The target was a Tim44 domain-containing protein from Paraburkholderia.

Target sequence: APSQPLGLDQAELVTSAKTMFMRLQRAWDANEQGDLFELTTPEMFAQLKRDLEGRGSQPSRTEVPQLDAEVLGVESTADETFVSVRFYGQMREDDAPTAQPFQEVWNIVRSAHTGDTWRLAGIQQLDR

Starting binder, a nanobody (numbered sequentially, not by an antibody scheme): DVQLVESGGGLVQPGGSLRLSCAASGDTSRILIMGWYRQAPGKQRELVATITSGGSTDYADSVKGRFTISRDNAKNTVYLQMNSLRPEDTAVYYCNALKLKRYHPFEDYWGQGTLVTVSS

Modelled complex:
């Protein structure tokens, strides 16, 4: 199947995806569950909430000195658009002395029924 | 639903070369990324190389310049060309495929591994 969407500007998708990535990182770091709820599908929110409960109450800190994104595919149904995006670059977590390479893949979805905003539907980390 | 079979491992002297293959079968539609991981005795599994559906590649720093990942879409096969092998490359090498599943987390598939031993 083709990996490139018809009718969508890939540069605009990359920019939106990078913005979403940083918003989710900030919400995750600050344990802002209301923001996480708005930025994720219900199933993804349930997973993140369990992960936050396992992390404890302390906020985390993530710096991303280099963030790049590659659209791997776009699929649409009548009501929803799904985009798979590979994020990669350099990331420094908490008190780590240096940034480390990372890559992860996100599946994000946008629905006309829910206000036409992007929500995280799935995430897979590849660098660990 | 996806099966991955690695081949090409073996014993090789330092400085030598090997080419690993990973053949994917079953429902291989919507595979987004394939990659190679390795696990040396007593160590955690680590990422070696990835190749995306769009052809972009990425490598662990320890193998850059020595290893090359490539694919043959007609055969649903991904290769890892390993040159200038060192004893520290000794490990079981695993093929991995990440497959898209709408509305759910991604599906992650692993081969059974192929042993590479670099020793004189």
């Amino acid at each position: 199947a083709p990996s490139q969407p018809l009718g969508l500007d890939q540069a605009e998708l990359v920019t939106s995806a990078k913005t979403m990535f940083m918003r989710l990182q900030r919400a995750w770091d600050a344990n802002e569950q209301g923001d996480l709820f708005e930025l994720t599908t219900p199933e993804m929110f349930a997973q993140l909430k369990r992960d936050l409960e396992g992390r404890g109450s302390q906020p985390s800190r993530t710096e991303v000195p280099q963030l790049d994104a590659e659209v791997l595919g776009v699929e649409s149904t009548a009501d929803e658009t799904f985009v798979s995006v590979r994020f990669y670059g350099q990331m420094r977590e908490d008190d780590a002395p240096t940034a480390q390479p990372f890559q992860e893949v996100w599946n994000i979805v946008r629905s006309a029924h829910t206000g036409d905003t992007w929500r995280l539907a799935g995430i897979q980390q590849l660098d660990r | 639903d996806v099966q991955l079979v690695e081949s090409g491992g073996g014993l090789v002297q330092p400085g030598g070369s090997l080419r690993l293959s990973c053949a994917a079968s079953g429902d291989t539609s919507r595979i987004l990324i394939m990659g190679w991981y390795r696990q040396a005795p007593g160590k955690q599994r680590e990422l070696v190389a990835t190749i995306t559906s769009g052809g972009s590649t990425d490598y662990a720093d320890s193998v850059k310049g020595r290893f090359t990942i490539s694919r043959d879409n007609a055969k649903n096969t991904v290769y890892l060309q390993m040159n200038s092998l060192r004893p520290e490359d000794t490990a079981v090498y695993y093929c991995n495929a990440l497959k898209l599943k709408r509305y759910h987390p991604f599906e992650d598939y692993w081969g059974q591994g192929t042993l590479v031993t670099v020793s004189s």

All structures and binding outcomes here were computed predictions, and none was checked by experiment.

## Round 1: Asp108 to Asn

The Asp108 to Asn variant was predicted to gain a great deal of affinity for the target. In the binder's third hypervariable loop, CDR3, the aspartate had only grazed target Gln124, whereas the asparagine formed a hydrogen bond with it. An amide can both donate and accept hydrogen bonds and is less costly to pull out of water than a charged group, which may explain the gain. Although binder Asp58 lost its salt bridge with target Arg86, the variant became the parent sequence, the best design so far and the base for further mutations.

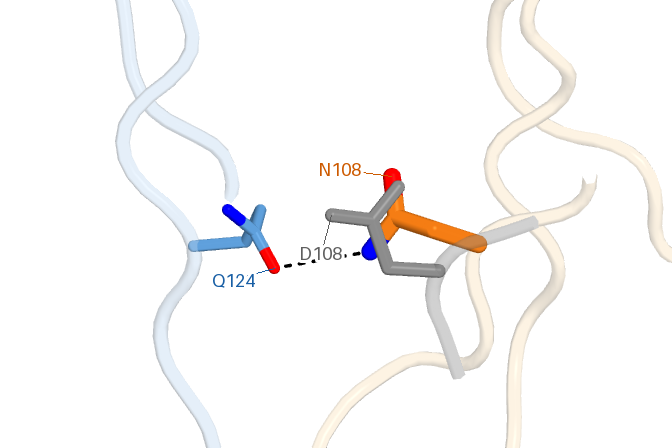
Asp108 to Asn beside target Gln124, with the old side chain in gray, the new one in orange and the target residue in blue. In every panel, a dashed line is a polar contact in that particular model; the text counts only contacts that most of the models share.

## Round 2: Ser53 to Asn

For Ser53 to Asn, the model expected binding to rise. Both serine and asparagine at this CDR2 position hydrogen-bonded to the backbone of target Leu72, and elsewhere binder Tyr103 stopped resting against target Glu80. These contacts did not explain the improvement. Asn53 joined Asn108 in the parent sequence.

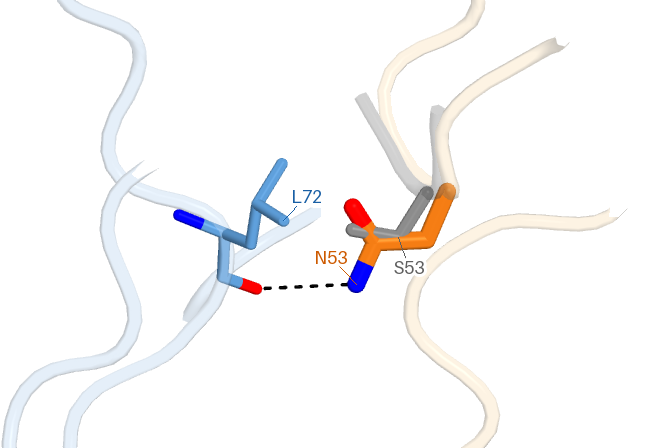
Ser53 to Asn beside target Leu72.

## Round 3: Arg102 to Asn

Put simply, Arg102 to Asn was predicted to leave the binder sticking about as tightly as before. The CDR3 arginine had formed a salt bridge with target Glu75 and lain against target Phe82, while the asparagine found no lasting partner. Those contacts apparently added little, perhaps because ordering and desolvating a long, charged side chain can cost as much as its interactions return. The parent sequence kept Arg102.

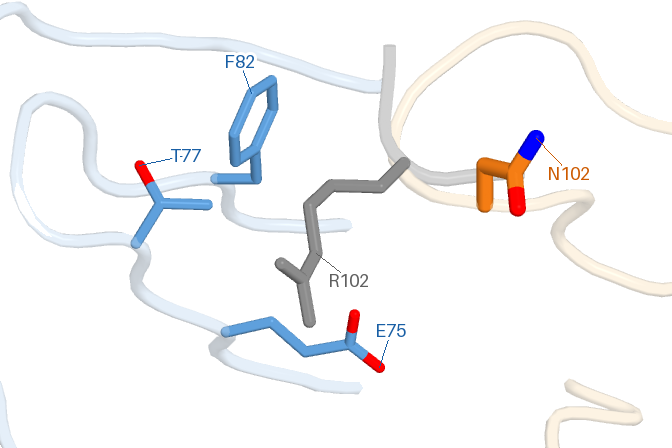
Arg102 to Asn with target Glu75, Thr77 and Phe82.

## Round 4: Leu100 to Tyr and Phe106 to Ile

The affinity prediction for Leu100 to Tyr with Phe106 to Ile was a steep decline from the parent sequence. In CDR3, Phe106 had covered target Val105, Trp106, Asn107, Gly122, Ile123 and Gln124, and isoleucine no longer reached Trp106 or Gly122. Binder Tyr100 kept the leucine's contact with target Glu75 and added Asn107, while binder Ile33 picked up target Val105.

A flat ring may cover these target strands better than a smaller, branched side chain, but the tyrosine could also have been responsible. Neither mutation was kept.

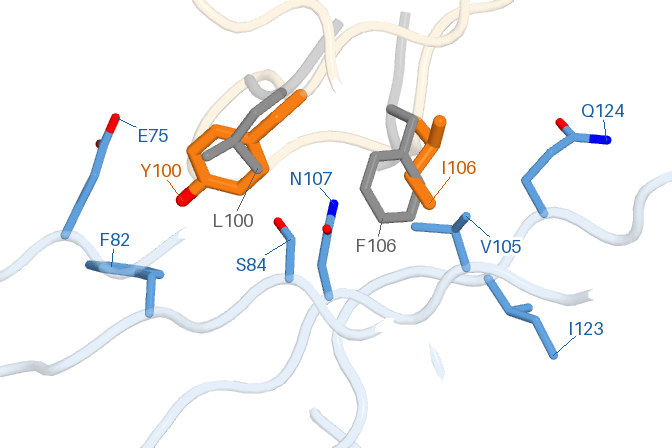
Leu100 to Tyr and Phe106 to Ile with target Glu75, Phe82, Val105, Asn107, Ile123 and Gln124.

## Round 5: Tyr103 to Gly and Pro105 to Tyr

The variant carrying Tyr103 to Gly and Pro105 to Tyr was predicted to gain affinity. Binder Tyr103 had rested on target Phe82, and Pro105 had brushed target Ala121 and Gly122, yet neither replacement held a stable contact. Their CDR3 neighbors changed too: His104 settled against target Phe82, and Arg102 let go of both Phe82 and Glu75.

Adding a glycine and removing a proline both free the backbone, so the loop may have found a more favorable shape. Neither mutation could be credited alone, and both entered the parent sequence.

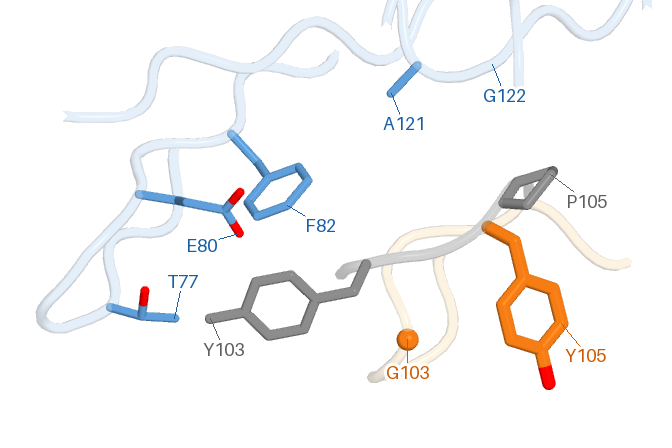
Tyr103 to Gly and Pro105 to Tyr with target Thr77, Glu80, Phe82, Ala121 and Gly122.

## Round 6: Ser56 to Ala

For Ser56 to Ala, the model expected binding to hold. The CDR2 serine had hydrogen-bonded to target Glu70, while alanine, lacking a hydroxyl, only skimmed Glu70 and Arg86. The bond seemed dispensable, possibly because binder Thr52 also supplied one to the same glutamate. The mutation was not carried forward.

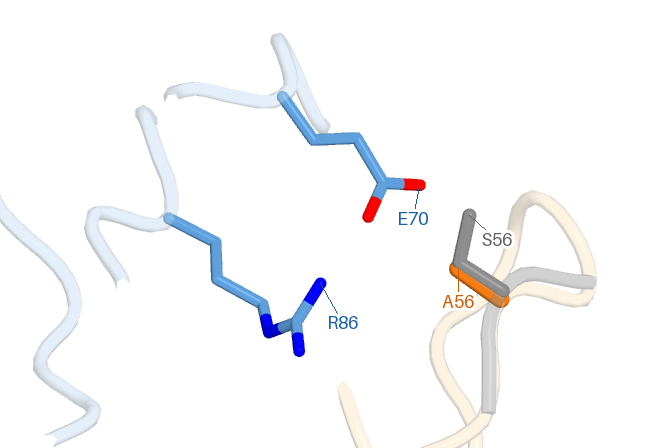
Ser56 to Ala with target Glu70 and Arg86.

## Round 7: Leu98 to Ile and Phe106 to Trp

Together, Leu98 to Ile and Phe106 to Trp made the binder stick less tightly in the prediction. Within CDR3, tryptophan reached the same target residues as phenylalanine. Leu98, however, had packed against target Val105 and Gln124, and isoleucine made only glancing contact with Gln124 and Leu126.

Isoleucine branches closer to the backbone than leucine, so the two fill different spaces despite their equal size. Looser packing was a plausible cause, though a cost from the larger ring could not be excluded. The parent sequence stayed unchanged.

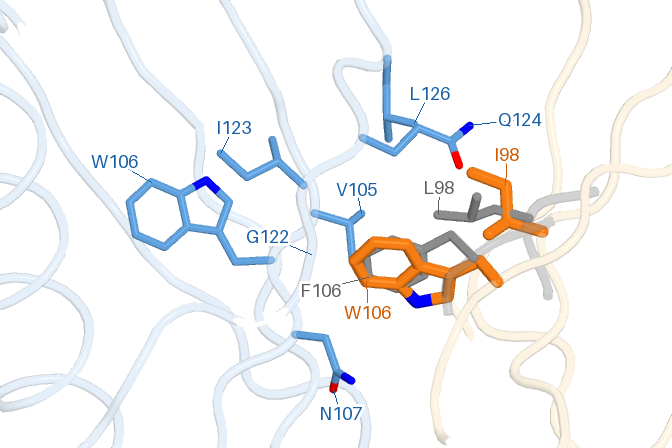
Leu98 to Ile and Phe106 to Trp with target Val105, Trp106, Asn107, Gly122, Ile123, Gln124 and Leu126.

## Round 8: Arg30 to Lys

Predicted affinity for Arg30 to Lys showed no real departure from the parent sequence. Lysine preserved the salt bridge from this CDR1 position to target Glu75, suggesting that either positive side chain could serve. Binder Phe106 lost contact with target Gly122 at no evident cost. Arg30 was retained.

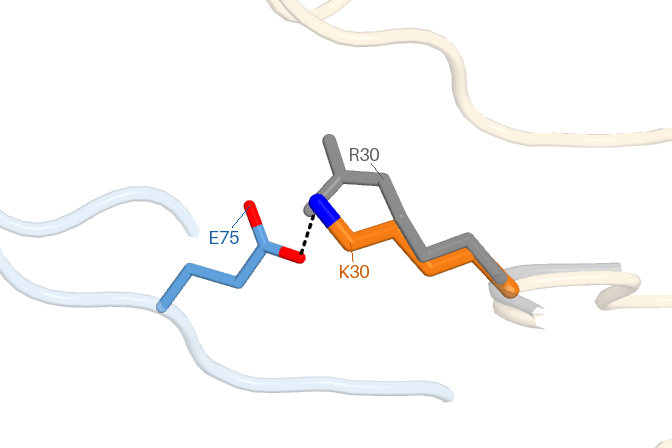
Arg30 to Lys beside target Glu75.

## Round 9: Gly54 to Arg

The Gly54 to Arg variant was predicted to keep roughly the affinity of the parent sequence. The CDR2 glycine had scarcely reached target Glu70, whereas arginine lay against Glu70 and Leu72 and hydrogen-bonded to the backbone of Val71. Binder Leu47 also gained contact with target Leu126. The extra contacts brought no net benefit, perhaps because restraining a flexible arginine offset them, and Gly54 stayed.

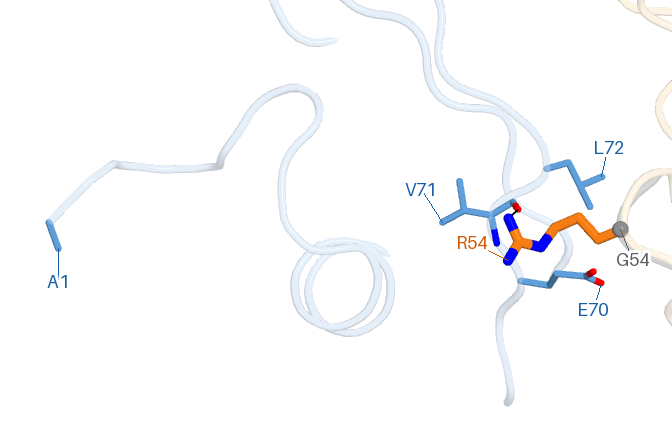
Gly54 to Arg with target Ala1, Glu70, Val71 and Leu72.

## Round 10: Arg30 to Tyr and Leu98 to Tyr

For Arg30 to Tyr with Leu98 to Tyr, the model expected binding to fall sharply. In CDR1, the neutral Tyr30 could not form the salt bridge with target Glu75 and hardly met that residue. In CDR3, Tyr98 still packed against target Val105 and Gln124, while elsewhere binder Asp58 lost its packing with target Gln103. The missing charge, the added bulk at position 98, or both may have done the damage. The pair was discarded.

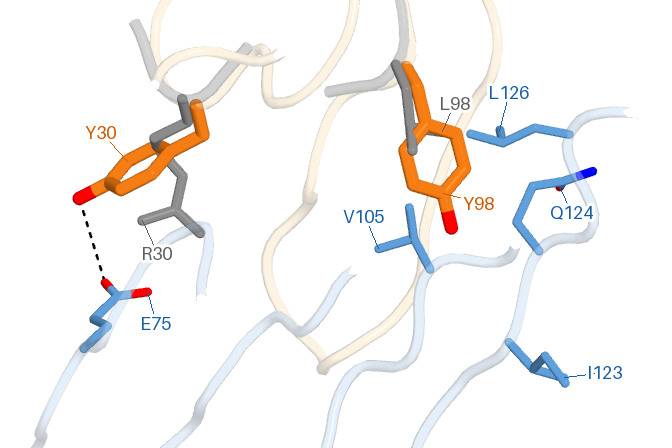
Arg30 to Tyr and Leu98 to Tyr with target Glu75, Val105, Ile123, Gln124 and Leu126.

## Round 11: Ile33 to Ala and Leu100 to Ser

In short, Ile33 to Ala with Leu100 to Ser was predicted to loosen the binder's grip. Ile33 in CDR1 had touched target Leu72 and Leu126, and alanine held neither. In CDR3, Leu100 had made faint contact with target Glu75, Ser84 and Asn107, whereas serine hydrogen-bonded to Asn107. Binder Leu32 also gained target Ser84.

The lost hydrophobic packing probably outweighed these additions, although the mutations were not tested separately. Both were dropped.

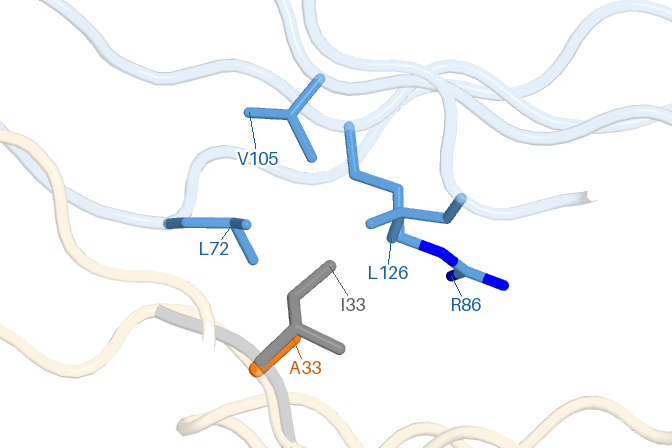
Ile33 to Ala with target Leu72, Arg86, Val105 and Leu126.

## Round 12: Leu32 to Trp and Thr52 to Ser

For Leu32 to Trp with Thr52 to Ser, computed affinity was about level with the parent sequence. In CDR1, tryptophan kept the leucine's contact with target Leu72, spread onto Gly73 and Ser84, and hydrogen-bonded to Ser84. In CDR2, serine kept the threonine's hydrogen bond to target Glu70 but gave up its packing against Glu70, Leu72 and Arg86.

Elsewhere, binder Ile33 traded target Leu72 for Val105, and binder Leu100 gained target Phe82 and Asn107. Hydrogen bonds from binder Tyr37 to the target Leu126 backbone and from the binder His104 backbone to target Asn107 disappeared. Gains and losses may have canceled, and neither mutation was adopted.

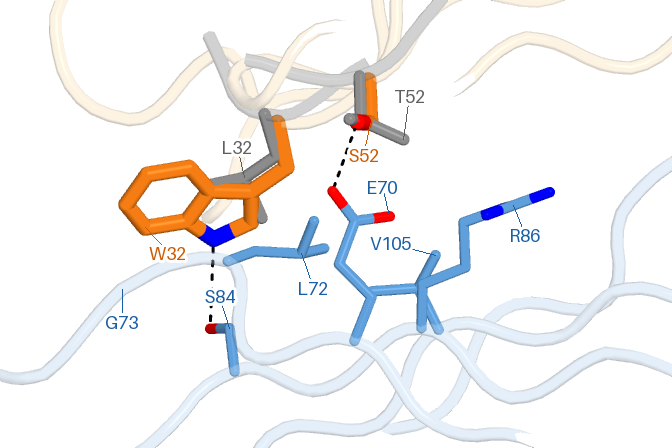
Leu32 to Trp and Thr52 to Ser with target Glu70, Leu72, Gly73, Ser84, Arg86 and Val105.

## Round 13: Thr52 to Trp

The Thr52 to Trp variant was predicted to lose much of its affinity. Threonine had nestled among target Glu70, Leu72 and Arg86 with its hydroxyl bonded to Glu70. With tryptophan, the binder could not be placed reliably, so its new contacts were unknown. The large ring may simply not have fitted this part of the CDR2 interface. The parent sequence kept Thr52.

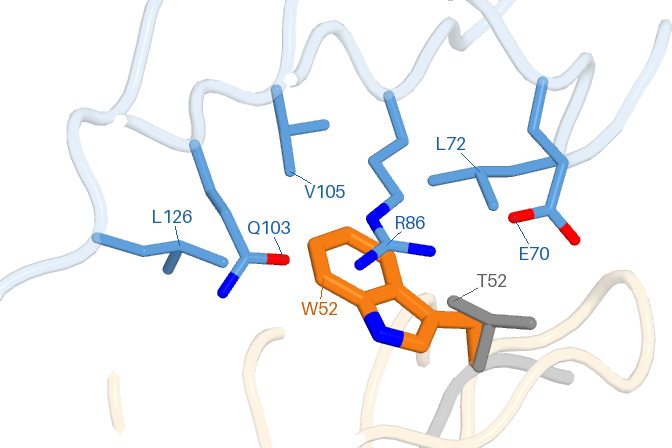
Thr52 to Trp with target Glu70, Leu72, Arg86, Gln103, Val105 and Leu126.

## Round 14: Thr52 to Leu and Asp58 to Asn

For Thr52 to Leu with Asp58 to Asn, the model expected binding to fall a long way. Leucine kept the packing against target Glu70, Leu72 and Arg86 but had no hydroxyl to offer Glu70. In the parent sequence, Asp58 had by now regained its salt bridge with target Arg86 and also rested on Gln103; asparagine only brushed both. Binder Asn53 lost its bond to the target Leu72 backbone as well.

Losing these polar CDR2 interactions together probably explained the fall, with each mutation's share unresolved. Neither was kept.

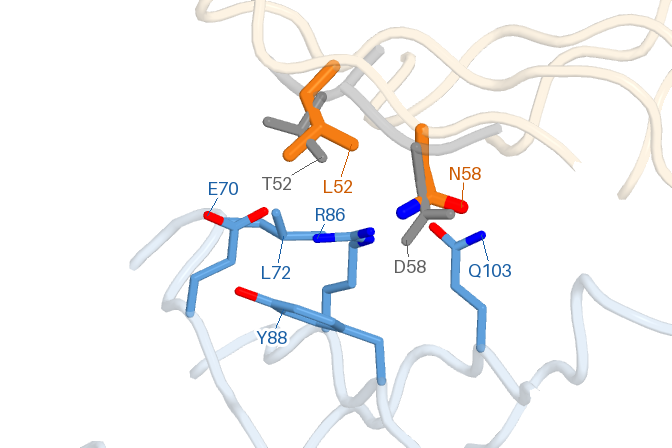
Thr52 to Leu and Asp58 to Asn with target Glu70, Leu72, Arg86, Tyr88 and Gln103.

## Round 15: Asp58 to Glu

Put simply, Asp58 to Glu left the modeled binder sticking much as before. The longer CDR2 side chain kept both the salt bridge with target Arg86 and the packing against Gln103, suggesting that either acid suited this site. Asp58 remained in place.

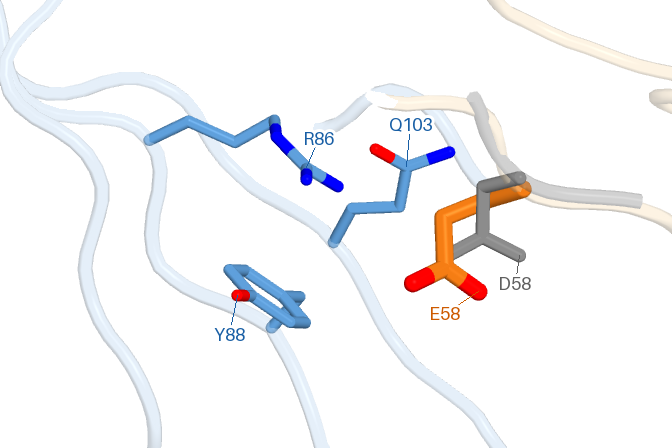
Asp58 to Glu with target Arg86, Tyr88 and Gln103.

## Round 16: Lys101 to Glu

The affinity prediction for Lys101 to Glu was essentially unchanged from the parent sequence. Neither side chain at this CDR3 position made persistent contact with the target, which probably explained why even a charge reversal was tolerated. The mutation was not adopted.

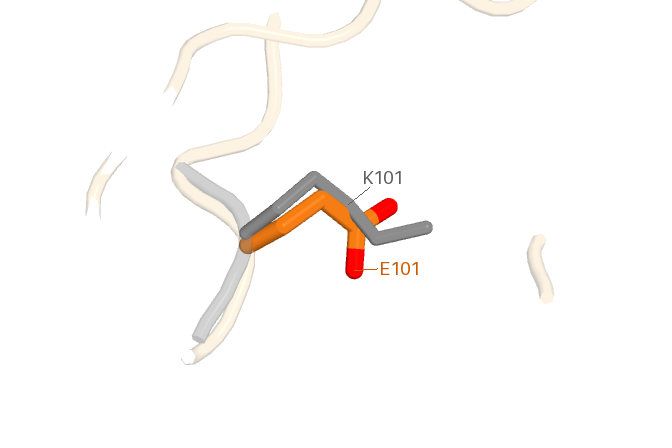
Lys101 to Glu, with no target residue near enough to be drawn.

## The best design and what the target favored

The best design came from round 5 and carried Ser53 to Asn, Tyr103 to Gly, Pro105 to Tyr and Asp108 to Asn. It was predicted to bind far better than the starting nanobody, through a confidently modeled interface.

Final sequence: DVQLVESGGGLVQPGGSLRLSCAASGDTSRILIMGWYRQAPGKQRELVATITNGGSTDYADSVKGRFTISRDNAKNTVYLQMNSLRPEDTAVYYCNALKLKRGHYFENYWGQGTLVTVSS

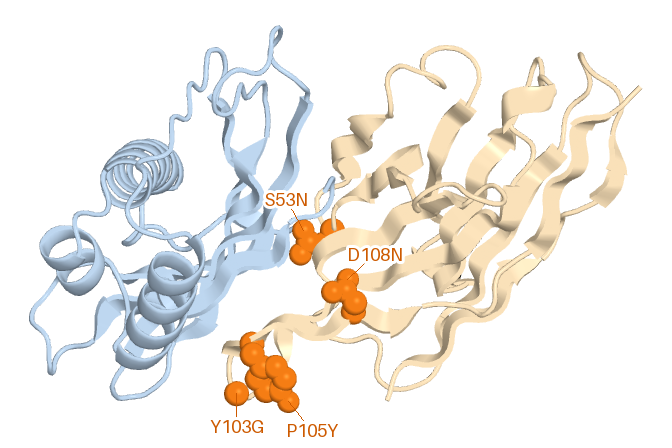
The whole final complex, with the target in pale blue, the binder in pale orange and the side chains that differ from the start as orange spheres.

The predictions favored a binder that laid hydrophobic side chains across the target's strands and an adjoining loop: Ile33 on target Leu72 and Leu126, Leu98 on target Val105 and Gln124, and the Phe106 ring over target residues 105 to 107 and 122 to 124. The evidence for all three came from paired mutations, so their individual weights remained uncertain.

Among polar positions, single mutations supported asparagine at binder 108, facing target Gln124, and at binder 53, facing the target Leu72 backbone. The predictions also appeared to favor a small hydroxyl side chain at 52 for target Glu70, an acid at 58 for target Arg86, and a positive charge at 30 for target Glu75. In CDR3 they preferred Gly103 with Tyr105, a combination in which His104 met target Phe82. Binder positions 54, 56, 101 and 102 tolerated the changes tried without benefit.

The clearest thing to avoid was bulk at binder position 52. Less directly, the predictions argued against neutralizing positions 30 or 58, shrinking Ile33, or reshaping Leu98 and Phe106.